The target is a TonB C-terminal domain-containing protein from Myxococcota.

Target sequence: MPSPKIALALGVLLSALASADASRAAAQEDGGFDRSAASSALSSVDLAKCKNPKAARGEGHVLVRFAPSGSASEAVVDKGPMVGTPVAKCIAGQYKKAKVPAFKGQPVQVGKTFHFD

Starting minibinder: QSEEDLKELRDVIEQIVLIARMRGELPAIIKDPEKYAEENGYIREAKKKFPQETIDKVAEEVLGE

Every structure and outcome here is a computed view of the interface, and none was measured in a laboratory.

The first round made V12->T in the binder's helix 1, and predicted affinity was higher. Valine had rested against G84 in a target loop. Threonine kept that packing and added a hydrogen bond to the G84 backbone, probably because it offers a hydroxyl in nearly the same shape. This design became the template, the running best on which further substitutions were made.

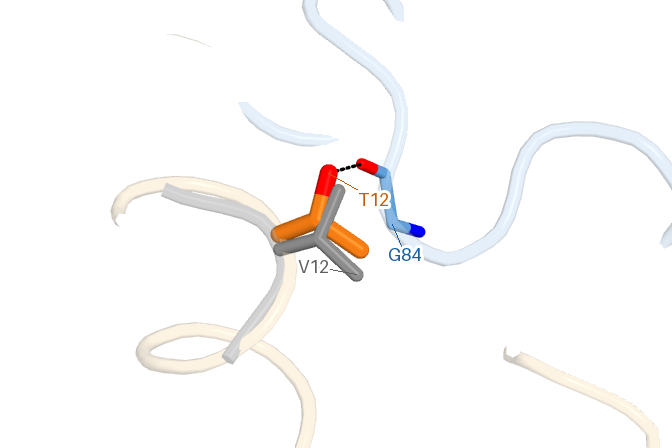
V12->T beside target G84, with the old side chain (gray) overlaid on the new pose, the new one in orange and the target in blue. In every panel, a dashed line is a polar contact in that particular model; the text goes by what most predictions agree on, which may be fewer bonds.

Q15->Y, a turn further along helix 1, made predicted affinity much lower. Glutamine had hydrogen-bonded to the backbone of target G84 and T85. Tyrosine instead lay against V76, V83 and K89 and bonded to the V77 backbone. The pose shifted and binder T12 and Y42 lost contacts, suggesting that the ring fitted only at its neighbors' expense.

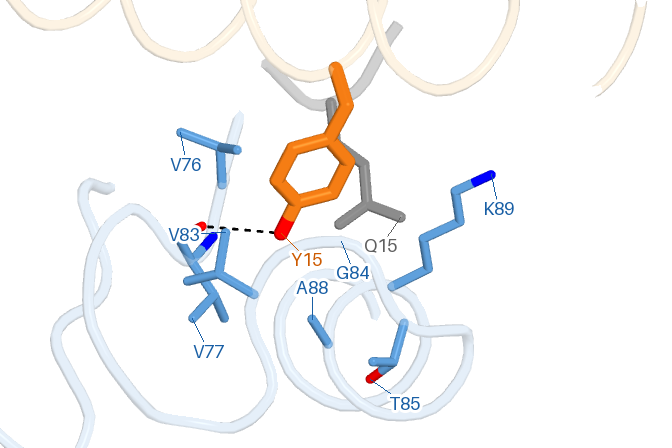
Q15->Y among target V76, V77, V83, G84, T85 and K89.

With R21->N, also in helix 1, predicted affinity was lower. Arginine had formed a salt bridge with E74 on a target strand. Short, neutral asparagine could not replace it and only grazed target R65 in a shifted pose.

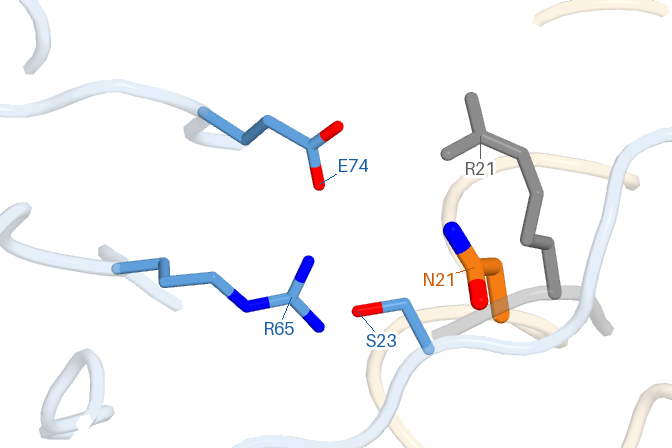
R21->N near target R65 and E74, with the old binder overlaid on the new pose.

E14->R/I29->L, in helices 1 and 2, gave higher predicted affinity and became the template. Neither position held a steady target contact before or after. Elsewhere, binder E8 now met target P86 and binder M22 met R65. The effect may have been indirect, and neither substitution can be credited alone.

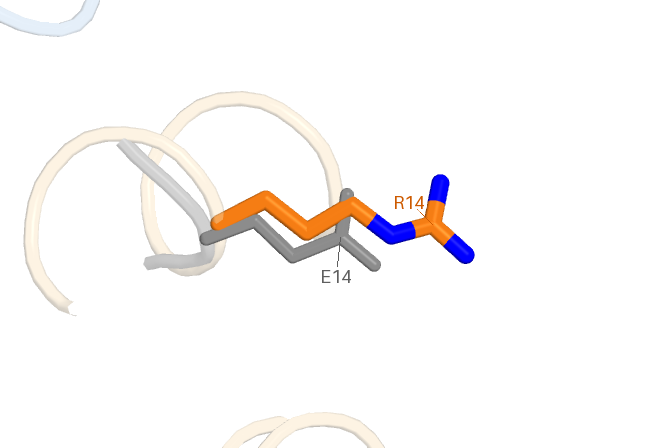
E14->R, with no target residue close enough to draw.

Predicted affinity was much lower for T12->V/R21->M. Valine gave up the hydrogen bond to target G84, and binder Q15 lost its hold on that glycine too. Arginine 21 only brushed target R65 in this template, as did methionine. The weakened grip on the loop plausibly contributed, though removing the charge may also have mattered.

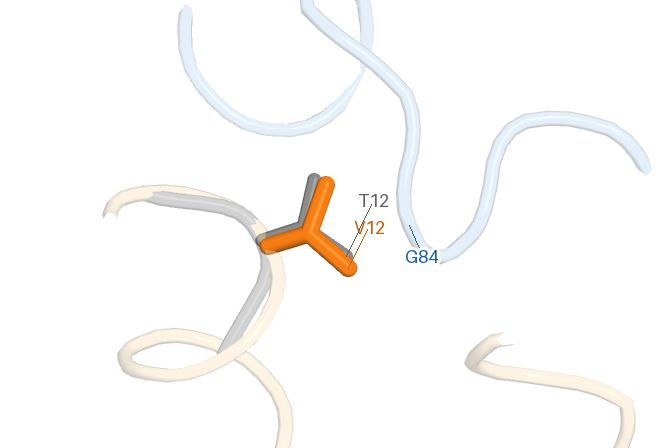
T12->V beside target G84, with the old binder overlaid on the new pose.

Q15->H/M22->E left predicted affinity much lower, and the model could not place the binder with confidence. M22, in helix 1, had nestled among target L63, V64, R65, E74, A75, V76 and Q109. Putting a carboxylate in that partly greasy site, beside acidic E74, was probably costly, but Q15's loop bonds were disturbed at the same time.

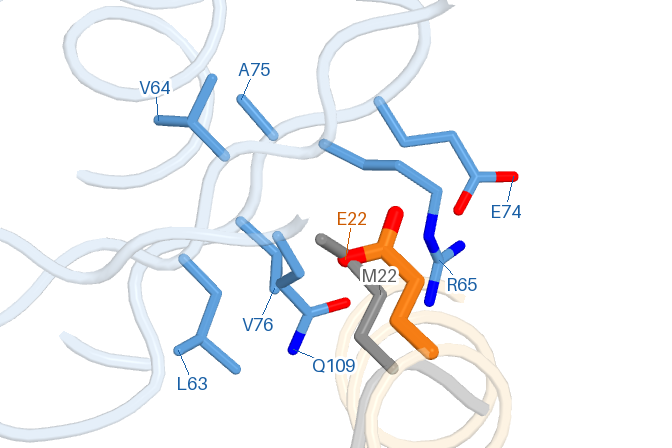
M22->E overlaid on the template's pose, near target L63, R65, E74, V76 and Q109.

The helix 1 pair E8->K/R23->N brought lower predicted affinity. Lysine lost glutamate's contact with P86 on a target helix. R23 had engaged target D78 through packing, a salt bridge and a hydrogen bond to its backbone, whereas asparagine scarcely reached D78 or L63. Either loss could have counted.

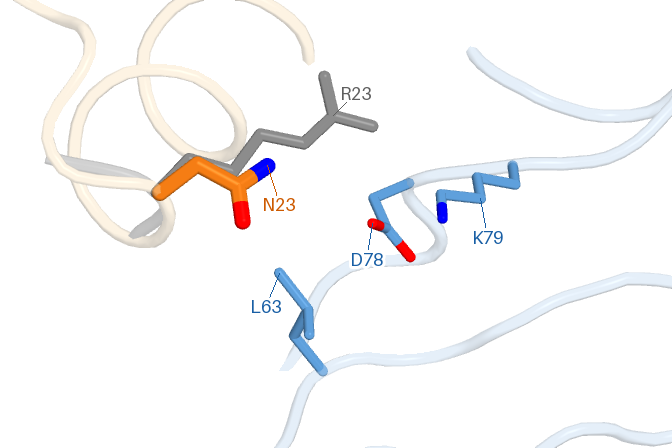
R23->N near target L63, D78 and K79.

For L18->I/M22->F, both in helix 1, predicted affinity was much lower. Isoleucine still lay on target V76, and phenylalanine kept all of methionine's partners, including the main-chain hydrogen bond to Q109. The contacts did not explain the result, though a rigid ring or a beta-branched side chain may fit less comfortably.

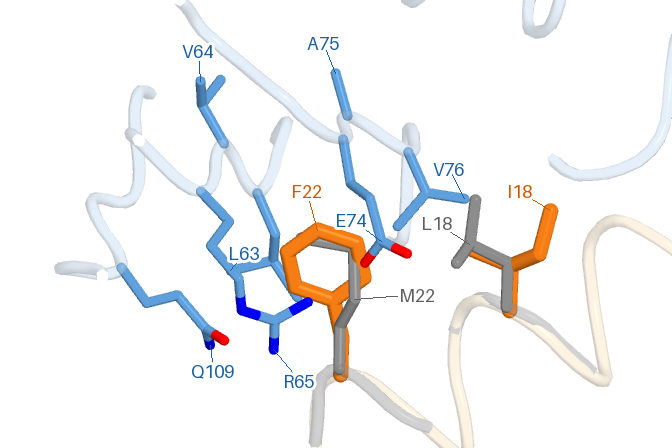
L18->I/M22->F against target L63, V64, R65, E74, A75, V76 and Q109.

Q15->S/Y42->F also gave much lower predicted affinity. Serine lost the bonds to the target's G84 and T85 and hardly touched V76. In helix 4, phenylalanine stayed on target V83 but lacked the hydroxyl for tyrosine's bond to the D78 backbone. Binder E8, T12 and M22 also lost packing, suggesting a general loosening.

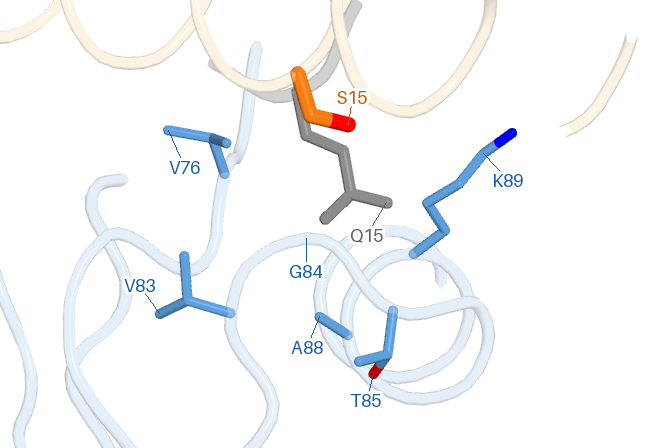
Q15->S near target V76, V83, G84, T85 and K89.

With Q15->L/L18->E, predicted affinity was much lower. Leucine's side chain cannot hydrogen-bond, and it only skimmed target V76, V83 and G84, while binder T12 came off G84. Glutamate still touched target V76, but put a charge against a hydrophobic surface and near E74. Both changes looked chemically unfavorable.

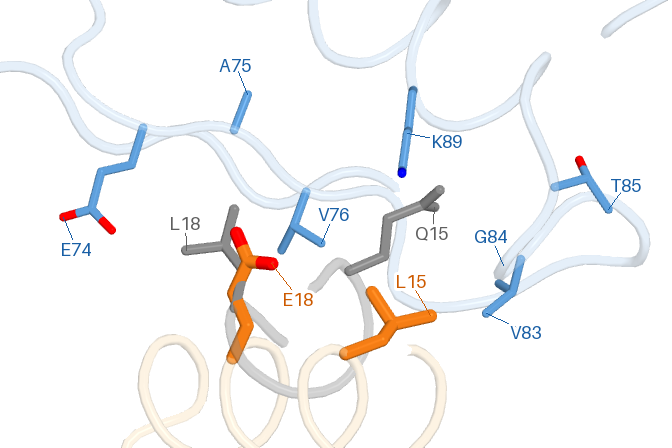
Q15->L/L18->E near target E74, V76, V83, G84 and T85.

T12->Y/R23->N resulted in lower predicted affinity. Tyrosine lay against target G84 without threonine's hydrogen bond, and asparagine again gave up the salt bridge to D78. Both designs carrying N23 had now fared worse, which pointed to a role for arginine without isolating it.

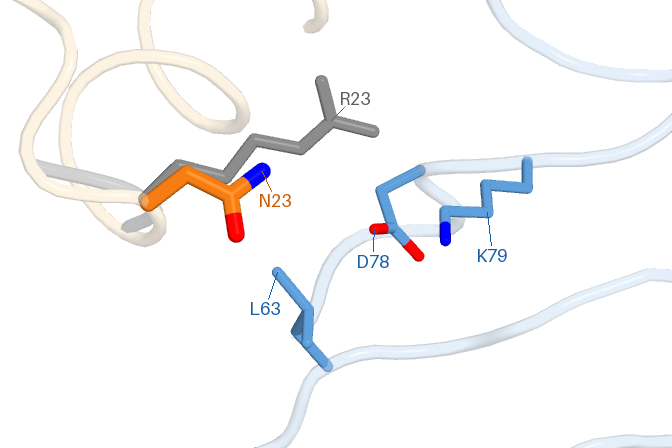
R23->N beside target L63, D78 and K79.

Predicted affinity came out much lower with L18->W/R21->K. Tryptophan spread from target V76 onto E74, while lysine, like arginine, made only glancing contact with R65. The pose shifted and binder E8 left target P86, so the larger ring may have displaced the helix.

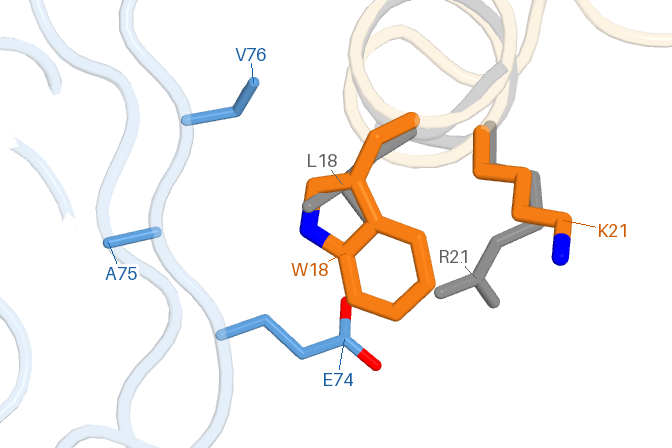
L18->W/R21->K near target E74, A75 and V76.

N40->R, in helix 3, gave higher predicted affinity and was carried forward as the template. Neither residue touched the target steadily. Binder R23 kept its salt bridge to target D78 but traded its other contacts there for packing on L63, and came near the like-charged K79. Binder M22 left target R65. These mixed changes offered no clear explanation.

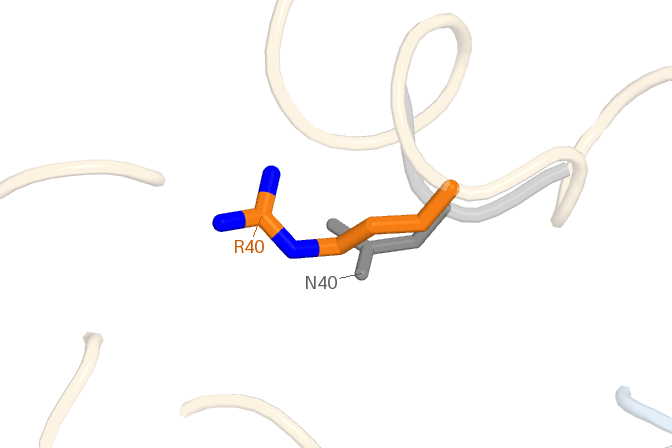
N40->R, with no target residue within drawing range.

Q15->S, this time alone, made predicted affinity lower. Serine again lost the hydrogen bonds to target G84 and T85 and barely reached V76. Being polar was apparently not enough, and glutamine's length seemed necessary to reach the loop backbone.

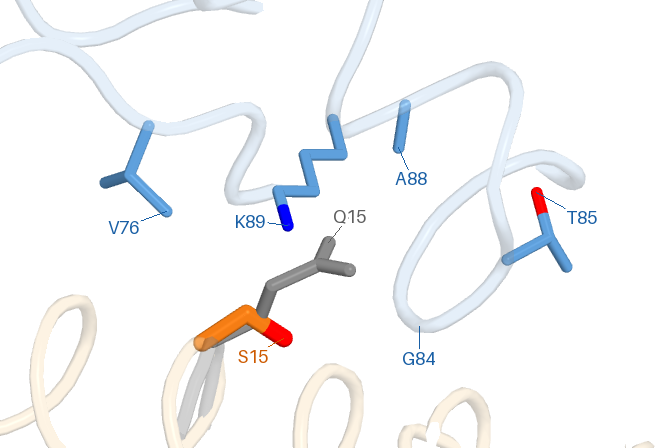
Q15->S near target V76, G84, T85 and K89.

For I19->L in helix 1, predicted affinity was lower. Both isomers sat against target V76 and D78, although neighboring binder R23 lost its contact with L63. The contacts said little about why, but isoleucine's branching may suit this surface better.

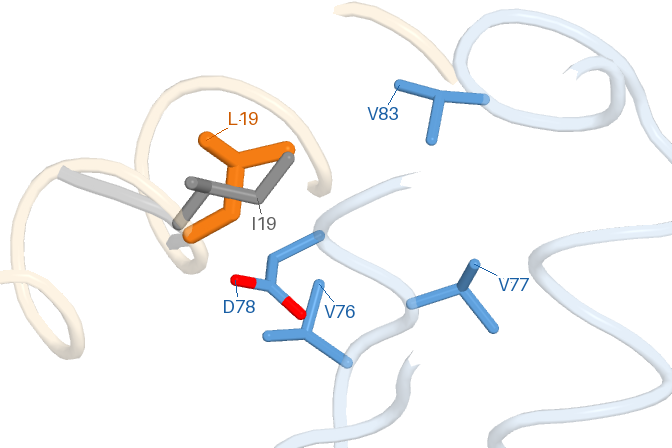
I19->L against target V76, V77, D78 and V83.

Y42->L left predicted affinity essentially unchanged, and the template kept tyrosine. Leucine maintained the packing on target V83 but lost the hydrogen bond to the D78 backbone. Binder R23 regained its own bond to that backbone, perhaps compensating. Tyrosine's hydroxyl therefore looked dispensable here.

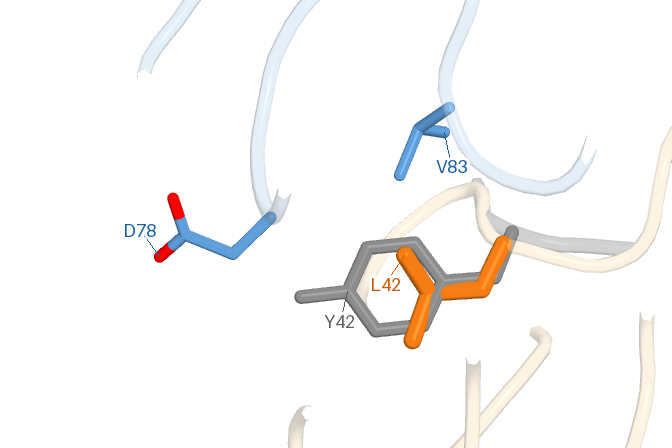
Y42->L beside target D78 and V83.

E8->P/R21->M produced much lower predicted affinity. Proline lost the contact with target P86 and, lacking a backbone NH, may have distorted helix 1. R21 formed a salt bridge with target E74 in this template, which uncharged methionine could not keep.

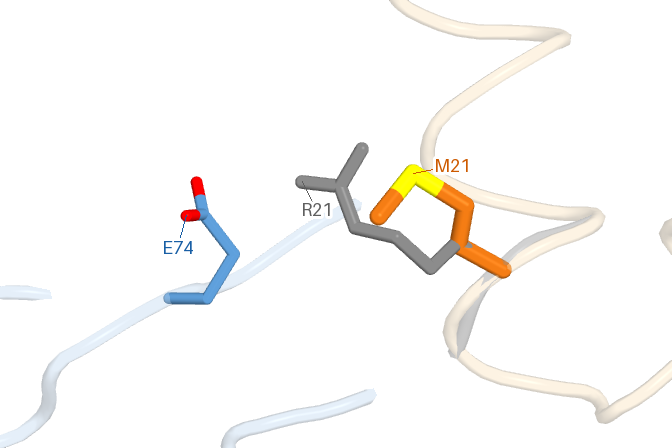
R21->M near target E74.

With E8->I/E34->Y, predicted affinity was higher. Isoleucine kept the contact with target P86, offering a hydrophobic partner for its ring, while position 34 in helix 3 had no steady contact either way. Binder D11, L18 and M22 gained packing on target K89, E74 and R65, respectively, yet T12 and Q15 lost their hydrogen bonds to G84. The gain could not be assigned to either substitution alone.

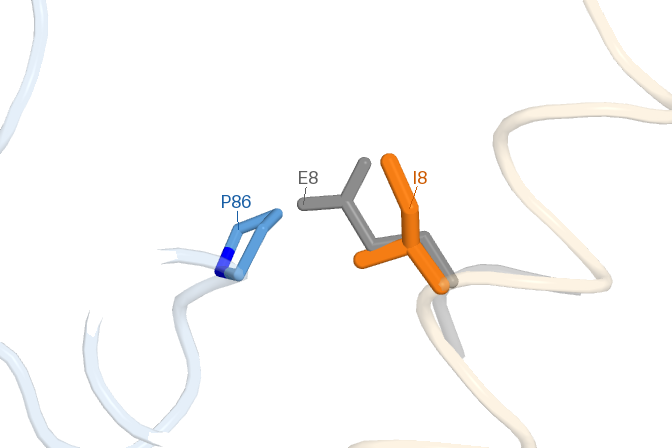
E8->I against target P86.

That design was the best overall, carrying E8->I/V12->T/E14->R/I29->L/E34->Y/N40->R. Its interface was modelled with confidence, and its predicted affinity was much higher than the starting binder's.

Final minibinder: QSEEDLKILRDTIRQIVLIARMRGELPALIKDPYKYAEERGYIREAKKKFPQETIDKVAEEVLGE

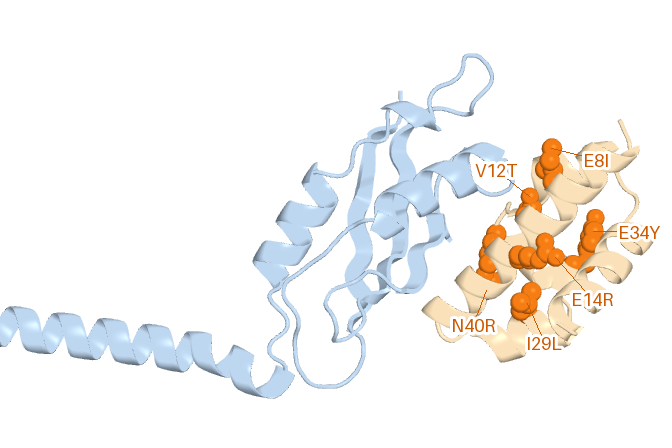
The final complex, with the target in pale blue, the binder in pale orange and side chains that differ from the start as orange spheres.

The predictions favored a binder whose helix 1 carried most of the interface. Against the target's strands, they favored moderately sized hydrophobic side chains: binder L18 and I19 on V76, and flexible M22 between L63, V76 and Q109. Near the target's G84 loop and the following helix, they favored binder T12 and Q15, with I8 on P86 and the unvaried D11 paired with K89. The bonds to G84 were not indispensable, since the best design lacked them and had Q15 resting on target K89.

Arginine was preferred at binder position 23, opposite target D78, and at 21, although its bridge to target E74 came and went. Binder position 42 could cover target V83 with either tyrosine or leucine. The predictions argued against replacing Q15, removing either arginine, adding rings or acids at 18 and 22, and putting proline at 8, though much of that evidence came from paired substitutions. Even the conservative I19->L was disfavored, whereas some changes away from the interface helped for reasons the contacts did not reveal.